Researcher: The target is the Lsr2 dimerization domain-containing protein from Nocardiaceae.

Target sequence: MPKKTIVQFLDDLDGKELPEDTEPTFITYKGTSYKLYLSDINKGKLDTALEKFIKDAEVVTAGTAAGAGGGFGAKPAAQVRVEAAGHTLAEVRAWAMQQDGLKVSEKGRLSEEVWTKFEEAHSS

Starting minibinder: SNYVDKEFDKNYDEFEELAKKAPKIGKDFKELLEKLIYQAGDDDMEDLLFINMVIIQILKKAVAAQ

Structure prediction before any mutation:
Amino acid sequence: MPKKTIVQFLDDLDGKELPEDTEPTFITYKGTSYKLYLSDINKGKLDTALEKFIKDAEVVTAGTAAGAGGGFGAKPAAQVRVEAAGHTLAEVRAWAMQQDGLKVSEKGRLSEEVWTKFEEAHSS
Amino acid sequence: SNYVDKEFDKNYDEFEELAKKAPKIGKDFKELLEKLIYQAGDDDMEDLLFINMVIIQILKKAVAAQ
Repeated sequence: MPKKTIVQFLDDLDGKELPEDTEPTFITYKGTSYKLYLSDINKGKLDTALEKFIKDAEVVTAGTAAGAGGGFGAKPAAQVRVEAAGHTLAEVRAWAMQQDGLKVSEKGRLSEEVWTKFEEAHSS
Repeated sequence: SNYVDKEFDKNYDEFEELAKKAPKIGKDFKELLEKLIYQAGDDDMEDLLFINMVIIQILKKAVAAQ
């Protein structure tokens, strides 16, 4: 009997079956290359997400913590003003966790509502 | 929205657990994610969630290769 070997690729994000001719996607970061197999849909999502960083070199500028906004889309105006006033993300998060009725994550970003309410509580 | 932020927090917890198992790679990606989280606006959160999902899979591969 003739022998046939079938290679089945699975999408690395969701585990769904991929076409036999799927080309790998390579990501290199800090000198290390990573290989992923992604559907066309997930490749498109990755391309869209990365486009924001490729177009804006200031995204990784650590020395400007209160930056004028860049990289991603616009920050909420309240966040920009609060940060310009010298308040840190950690400070605002700690304050917001003490407020009844505010939904606050221990990690990740703070909602526009949180920044707005912090500004209201700490402005003249 | 609020539900996207909560989903990101869950994924960030998974990232942190994986980063403990591959500390060098985990540190590099933690630095990246912290900068992105700091700069993200409302329109960026779905993309940031997706990027974190990609990073989680990279870390899973790195841990499995140890």

Modeller: All structures and binding outcomes here are computed predictions, not measurements.

Researcher: What happens with D5E in binder helix 1 and Y38E in helix 2?

Modeller: The pair is predicted to be neutral, so the starting design remains the reference. E5 forms a salt bridge with target R109, which the shorter aspartate only grazed. E38 gives up the tyrosine's contact with target E83 and a backbone hydrogen bond to Q79.

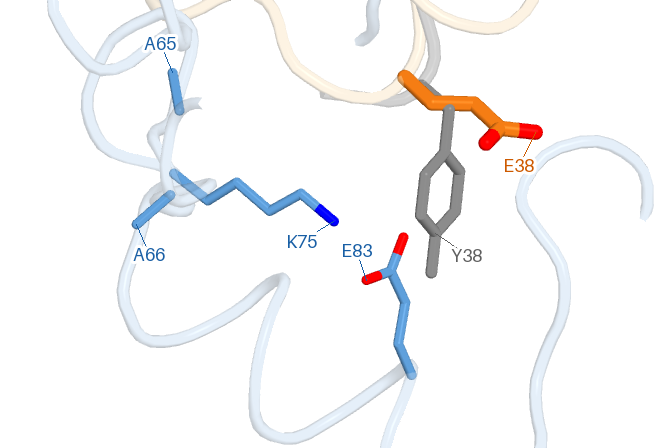
Y38E, with the old side chain gray, the new one orange, and target A65, A66, K75 and E83 blue. Each close-up shows one of several predicted models, with close polar atoms joined by dashes; a bond that most other predictions lack is treated as absent in the text.

Researcher: And Y38E alone?

Modeller: Predicted affinity is essentially unchanged, and the reference stays. The glutamate has no stable target partner, suggesting that the tyrosine's contacts contribute little.

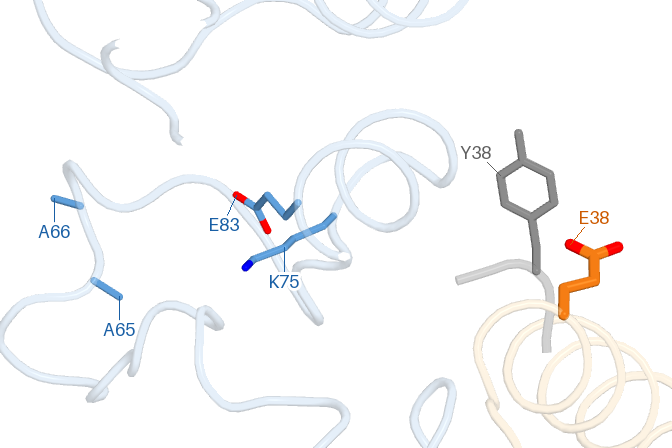
Y38E beside target A65, A66, K75 and E83.

Researcher: What about Q39M in helix 2 with N52L in helix 3?

Modeller: This candidate is a better predicted binder and becomes the reference. Binder position 39 switches from target K75 to F53, whose ring suits a nonpolar methionine. Position 52 makes no lasting target contact before or after, though leucine may favor the helix. Their contributions cannot be separated.

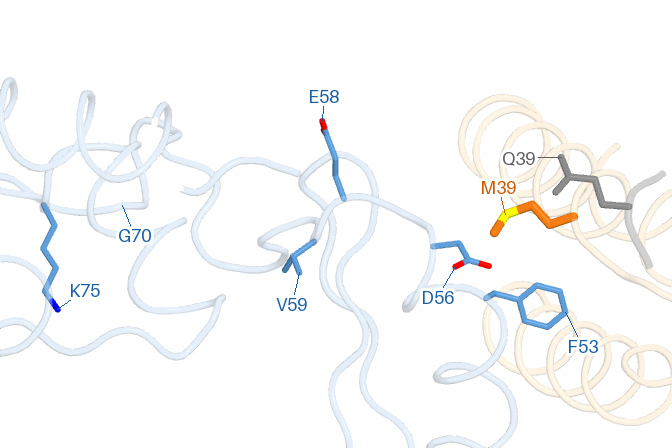
Q39M among target residues including F53 and K75.

Researcher: How do I25L in helix 2 and F50L in helix 3 fare?

Modeller: Predicted affinity falls, so neither is kept. The binder's F50 lies against target L13, N42, K45 and L46; leucine loses N42 and may fill that site less well. Meanwhile, position 25 moves from target Y34 to Y29, and binder E31 loses its salt bridge to target K30. Either mutation could be responsible.

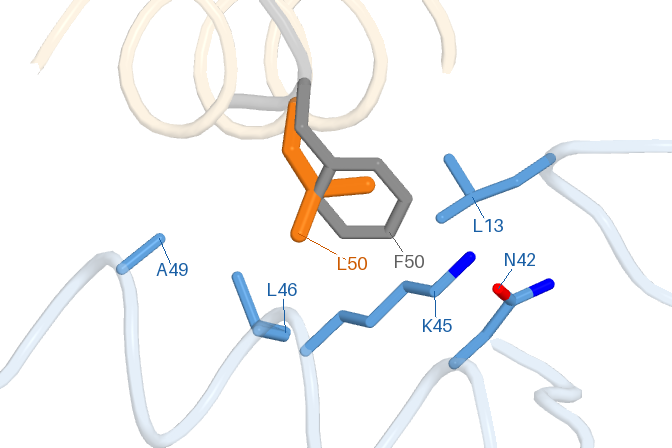
F50L with target L13, N42, K45, L46 and A49.

Researcher: Suppose helix 2 takes L32V, L36R and M39V?

Modeller: That is predicted to be strongly deleterious. In the reference, L32 touches target Y29, while binder L36 and M39 meet target F53. The candidate has no reliable pose, so its contacts are unknown. A charge beside an aromatic patch and shorter, helix-disfavoring valines are plausible liabilities.

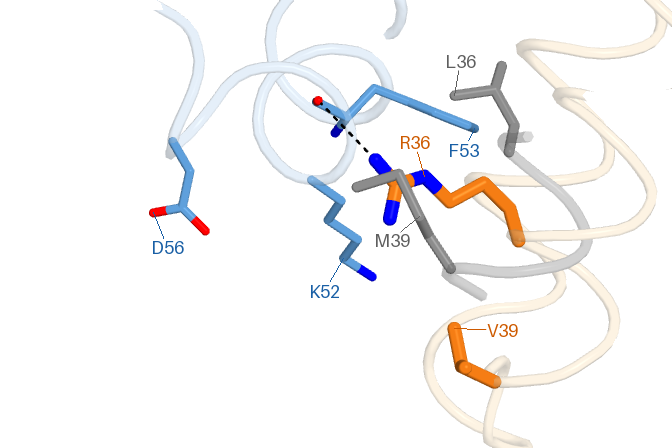
L36R and M39V near target K52, F53 and D56.

Researcher: What do D47W and K61W do in helix 3?

Modeller: They make a far poorer predicted binder, which cannot be placed confidently. Binder D47 normally forms a salt bridge with target K52, and K61 with target D12. Tryptophans remove both charges and add bulk that may not fit.

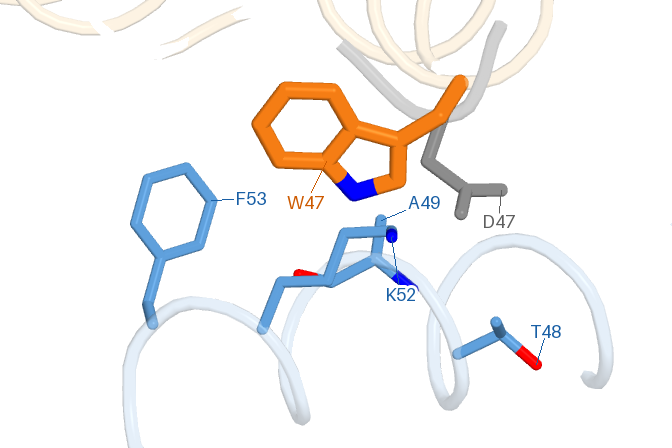
D47W alongside target T48, A49, K52 and F53.

Researcher: And L32Q by itself?

Modeller: Predicted affinity drops sharply. Leucine rests against target Y29, whereas glutamine finds no steady partner. Nearby, binder F29 loses target Y34, and E31 loses its salt bridge to target K30. The leucine's nonpolar contact probably helps seat this stretch of helix 2.

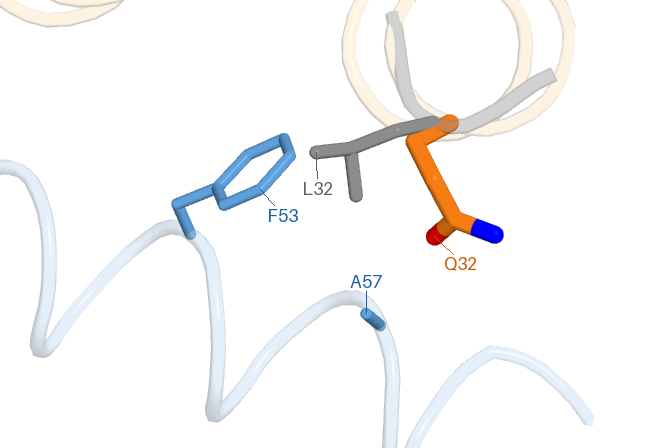
L32Q near target F53 and A57, with the old binder overlaid on the new pose.

Researcher: What does L36W do, a turn along that helix?

Modeller: It is predicted to be beneficial and joins the reference. Leucine reached only target F53, while tryptophan spans L50, F53 and I54. Broader coverage of this hydrophobic patch likely explains the gain. Binder D28 also regains a backbone hydrogen bond to target Y29, although M39 loses contact with target F53.

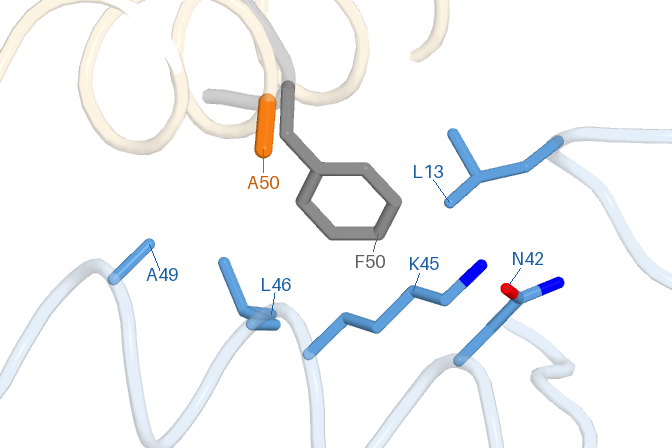
F50A with target L13, N42, K45, L46 and A49.

Researcher: Before L36W enters, there is a candidate with I25A, M39Y and F50A. How does it compare with that earlier reference?

Modeller: It is a much poorer predicted binder, and its pose shifts. A25 only brushes target Y34, Y39 leaves target F53, and A50 trades the phenylalanine's contacts for a glancing one with target A49. Lost hydrophobic contact is a likely cause. These mutations are dropped, and L36W, which follows, is carried forward.

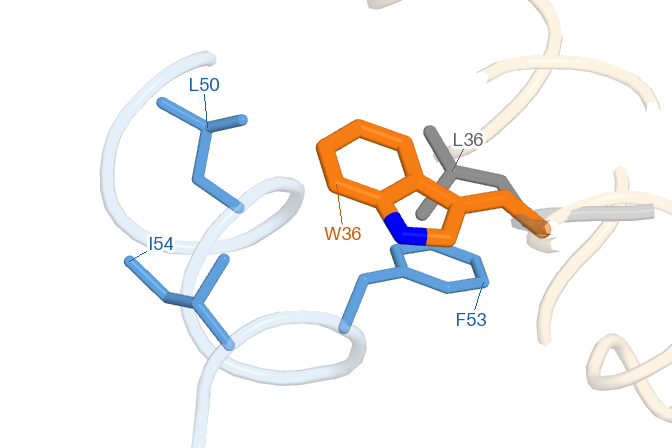
L36W against target L50, F53 and I54, with the old binder overlaid on the new pose.

Researcher: With W36 in place, what about Y38N and F50Q?

Modeller: Predicted affinity falls steeply, and no dependable pose emerges. Binder Y38 has no stable contact in this reference, whereas F50 sits against target L13 and L46. Polar glutamine at that nonpolar site is the likelier cause, though it is not tested alone.

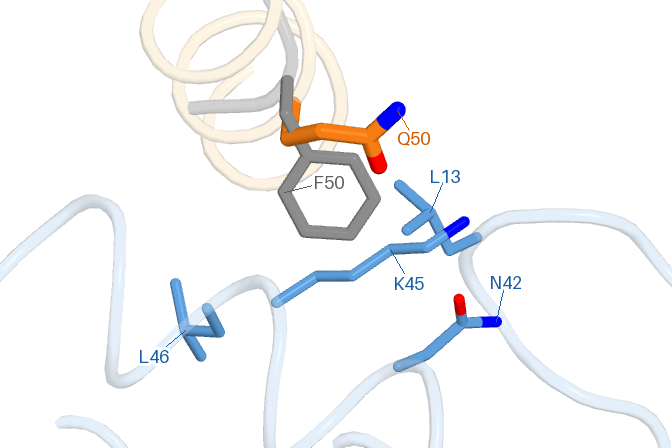
F50Q beside target L13, N42, K45 and L46.

Researcher: How about I25K and F29W in helix 2, plus L59I in helix 3?

Modeller: Predicted affinity rises, making this the reference. K25 meets target T32, where isoleucine only grazed Y34. W29 keeps the contacts with target Y29 and Y34, perhaps covering them better with its larger ring. Position 59 stays off the interface. Elsewhere, M39 regains target F53, I58 reaches target I27, and K61 hydrogen-bonds to the target's K35 backbone. No single mutation can take the credit.

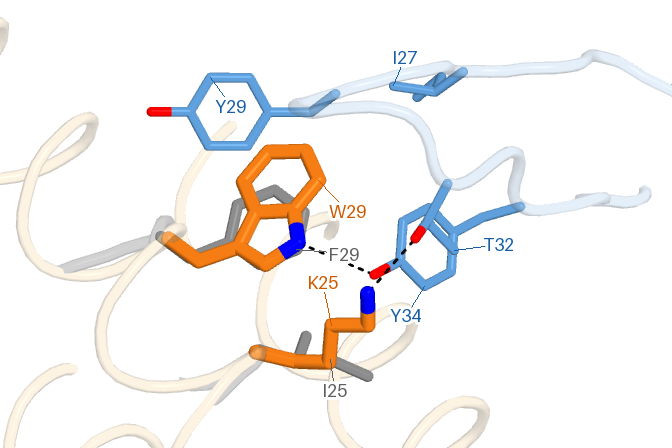
F29W and I25K with target I27, Y29, T32 and Y34, the old binder overlaid on the new pose.

Researcher: What follows from E16Q in helix 1 and L32Y?

Modeller: Together they are predicted to be highly deleterious. Uncharged Q16 loses the salt bridge to target K107. Y32 still touches target Y29, but the pose shifts and binder I51 leaves target F53. The lost charge, the added bulk or both could matter.

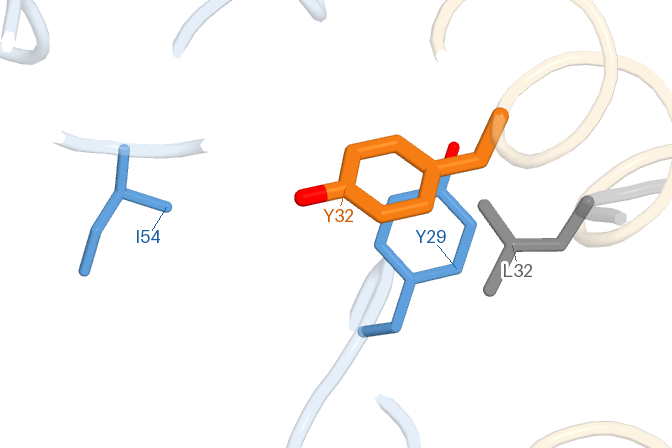
L32Y near target Y29 and I54.

Researcher: And M39F with L48P?

Modeller: This is a far poorer predicted binder. F39 retains contact with target F53, but P48 loses the leucine's contact with that ring. The binder shifts, and its K25 leaves target T32. Proline may distort helix 3, although a cost from F39 cannot be excluded.

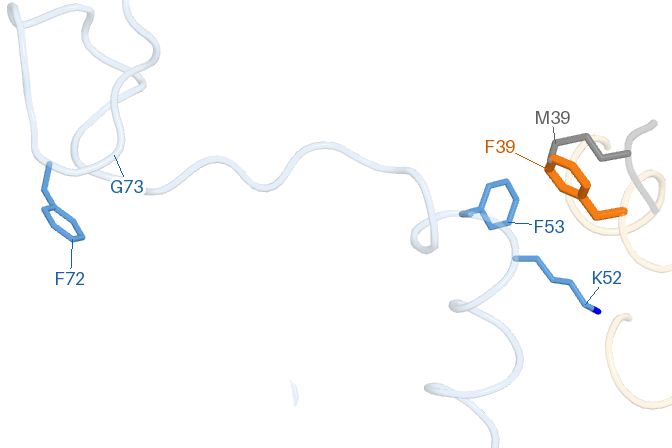
M39F among target K52, F53, F72 and G73.

Researcher: What about W36L, Y38E and F50I?

Modeller: The combination is predicted to be deleterious. Binder L36 keeps target F53 but no longer reaches L50, and binder I50 retains only target K45. Position 38 loses just a faint contact with target L89. The smaller side chains at 36 and 50 probably leave hydrophobic surface uncovered.

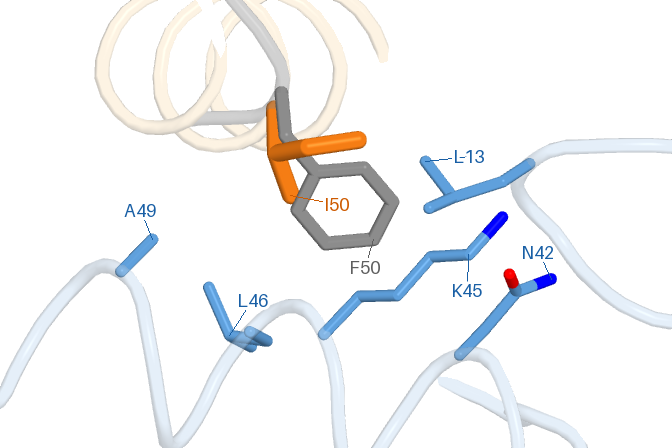
F50I with target L13, N42, K45, L46 and A49.

Researcher: How does K25L with Y38E compare?

Modeller: Predicted affinity falls a long way. L25 touches target Y34 instead of T32, E38 only skims target K75 and L89, and binder K61 loses its hydrogen bond to target K35. The earlier neutrality of Y38E points toward K25L, but the contacts do not explain so large a drop.

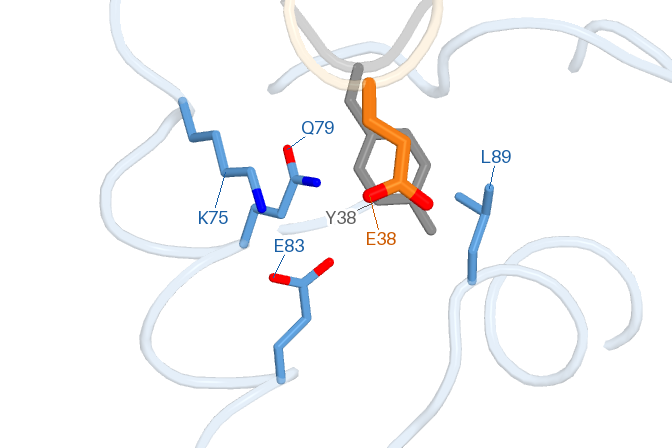
Y38E near target K75, Q79, E83 and L89.

Researcher: And W29F, W36F and M39Q?

Modeller: They give a poorer predicted binder, so the reference stands. F29 still meets target Y29 and Y34, and both F36 and Q39 touch target F53. However, F36 misses target L50, and binder D43 loses a backbone hydrogen bond to target K52. That fits a benefit from tryptophan's reach, without isolating it.

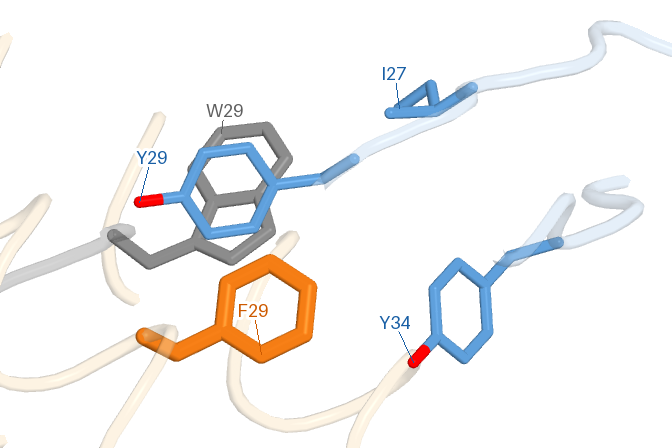
W29F beside target I27, Y29 and Y34.

Researcher: Which design is best overall?

Modeller: The one carrying I25K, F29W, L36W, Q39M, N52L and L59I. It is a far better predicted binder than the start, with a confidently modelled interface.

Final sequence: SNYVDKEFDKNYDEFEELAKKAPKKGKDWKELLEKWIYMAGDDDMEDLLFILMVIIQIIKKAVAAQ

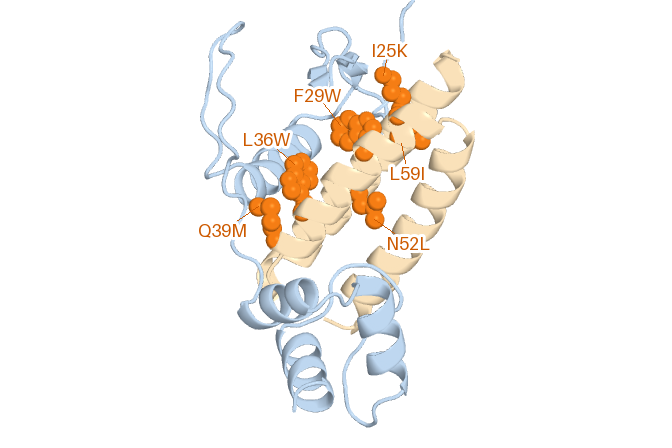
The final complex, with the target pale blue, the binder pale orange and side chains changed from the start as orange spheres.

Researcher: What does this target want from a binder?

Modeller: The predictions favor broad nonpolar contact from helices 2 and 3. The clearest evidence supports tryptophan at 36, against target L50 and F53, and leucine at 32, against target Y29. Combined mutations also support phenylalanine at 50 by target L13 and L46, tryptophan at 29 by target Y29 and Y34, methionine at 39 by target F53, and lysine at 25 by target T32.

Around these, the favored design keeps complementary charges, pairing binder E16, D47 and K61 with target K107, K52 and D12. Binder position 38 appears to contribute little. The predictions disfavor glutamine at 32 and, less directly, smaller or polar residues at 50, arginine at 36, proline within helix 3, and tryptophans in place of salt bridges.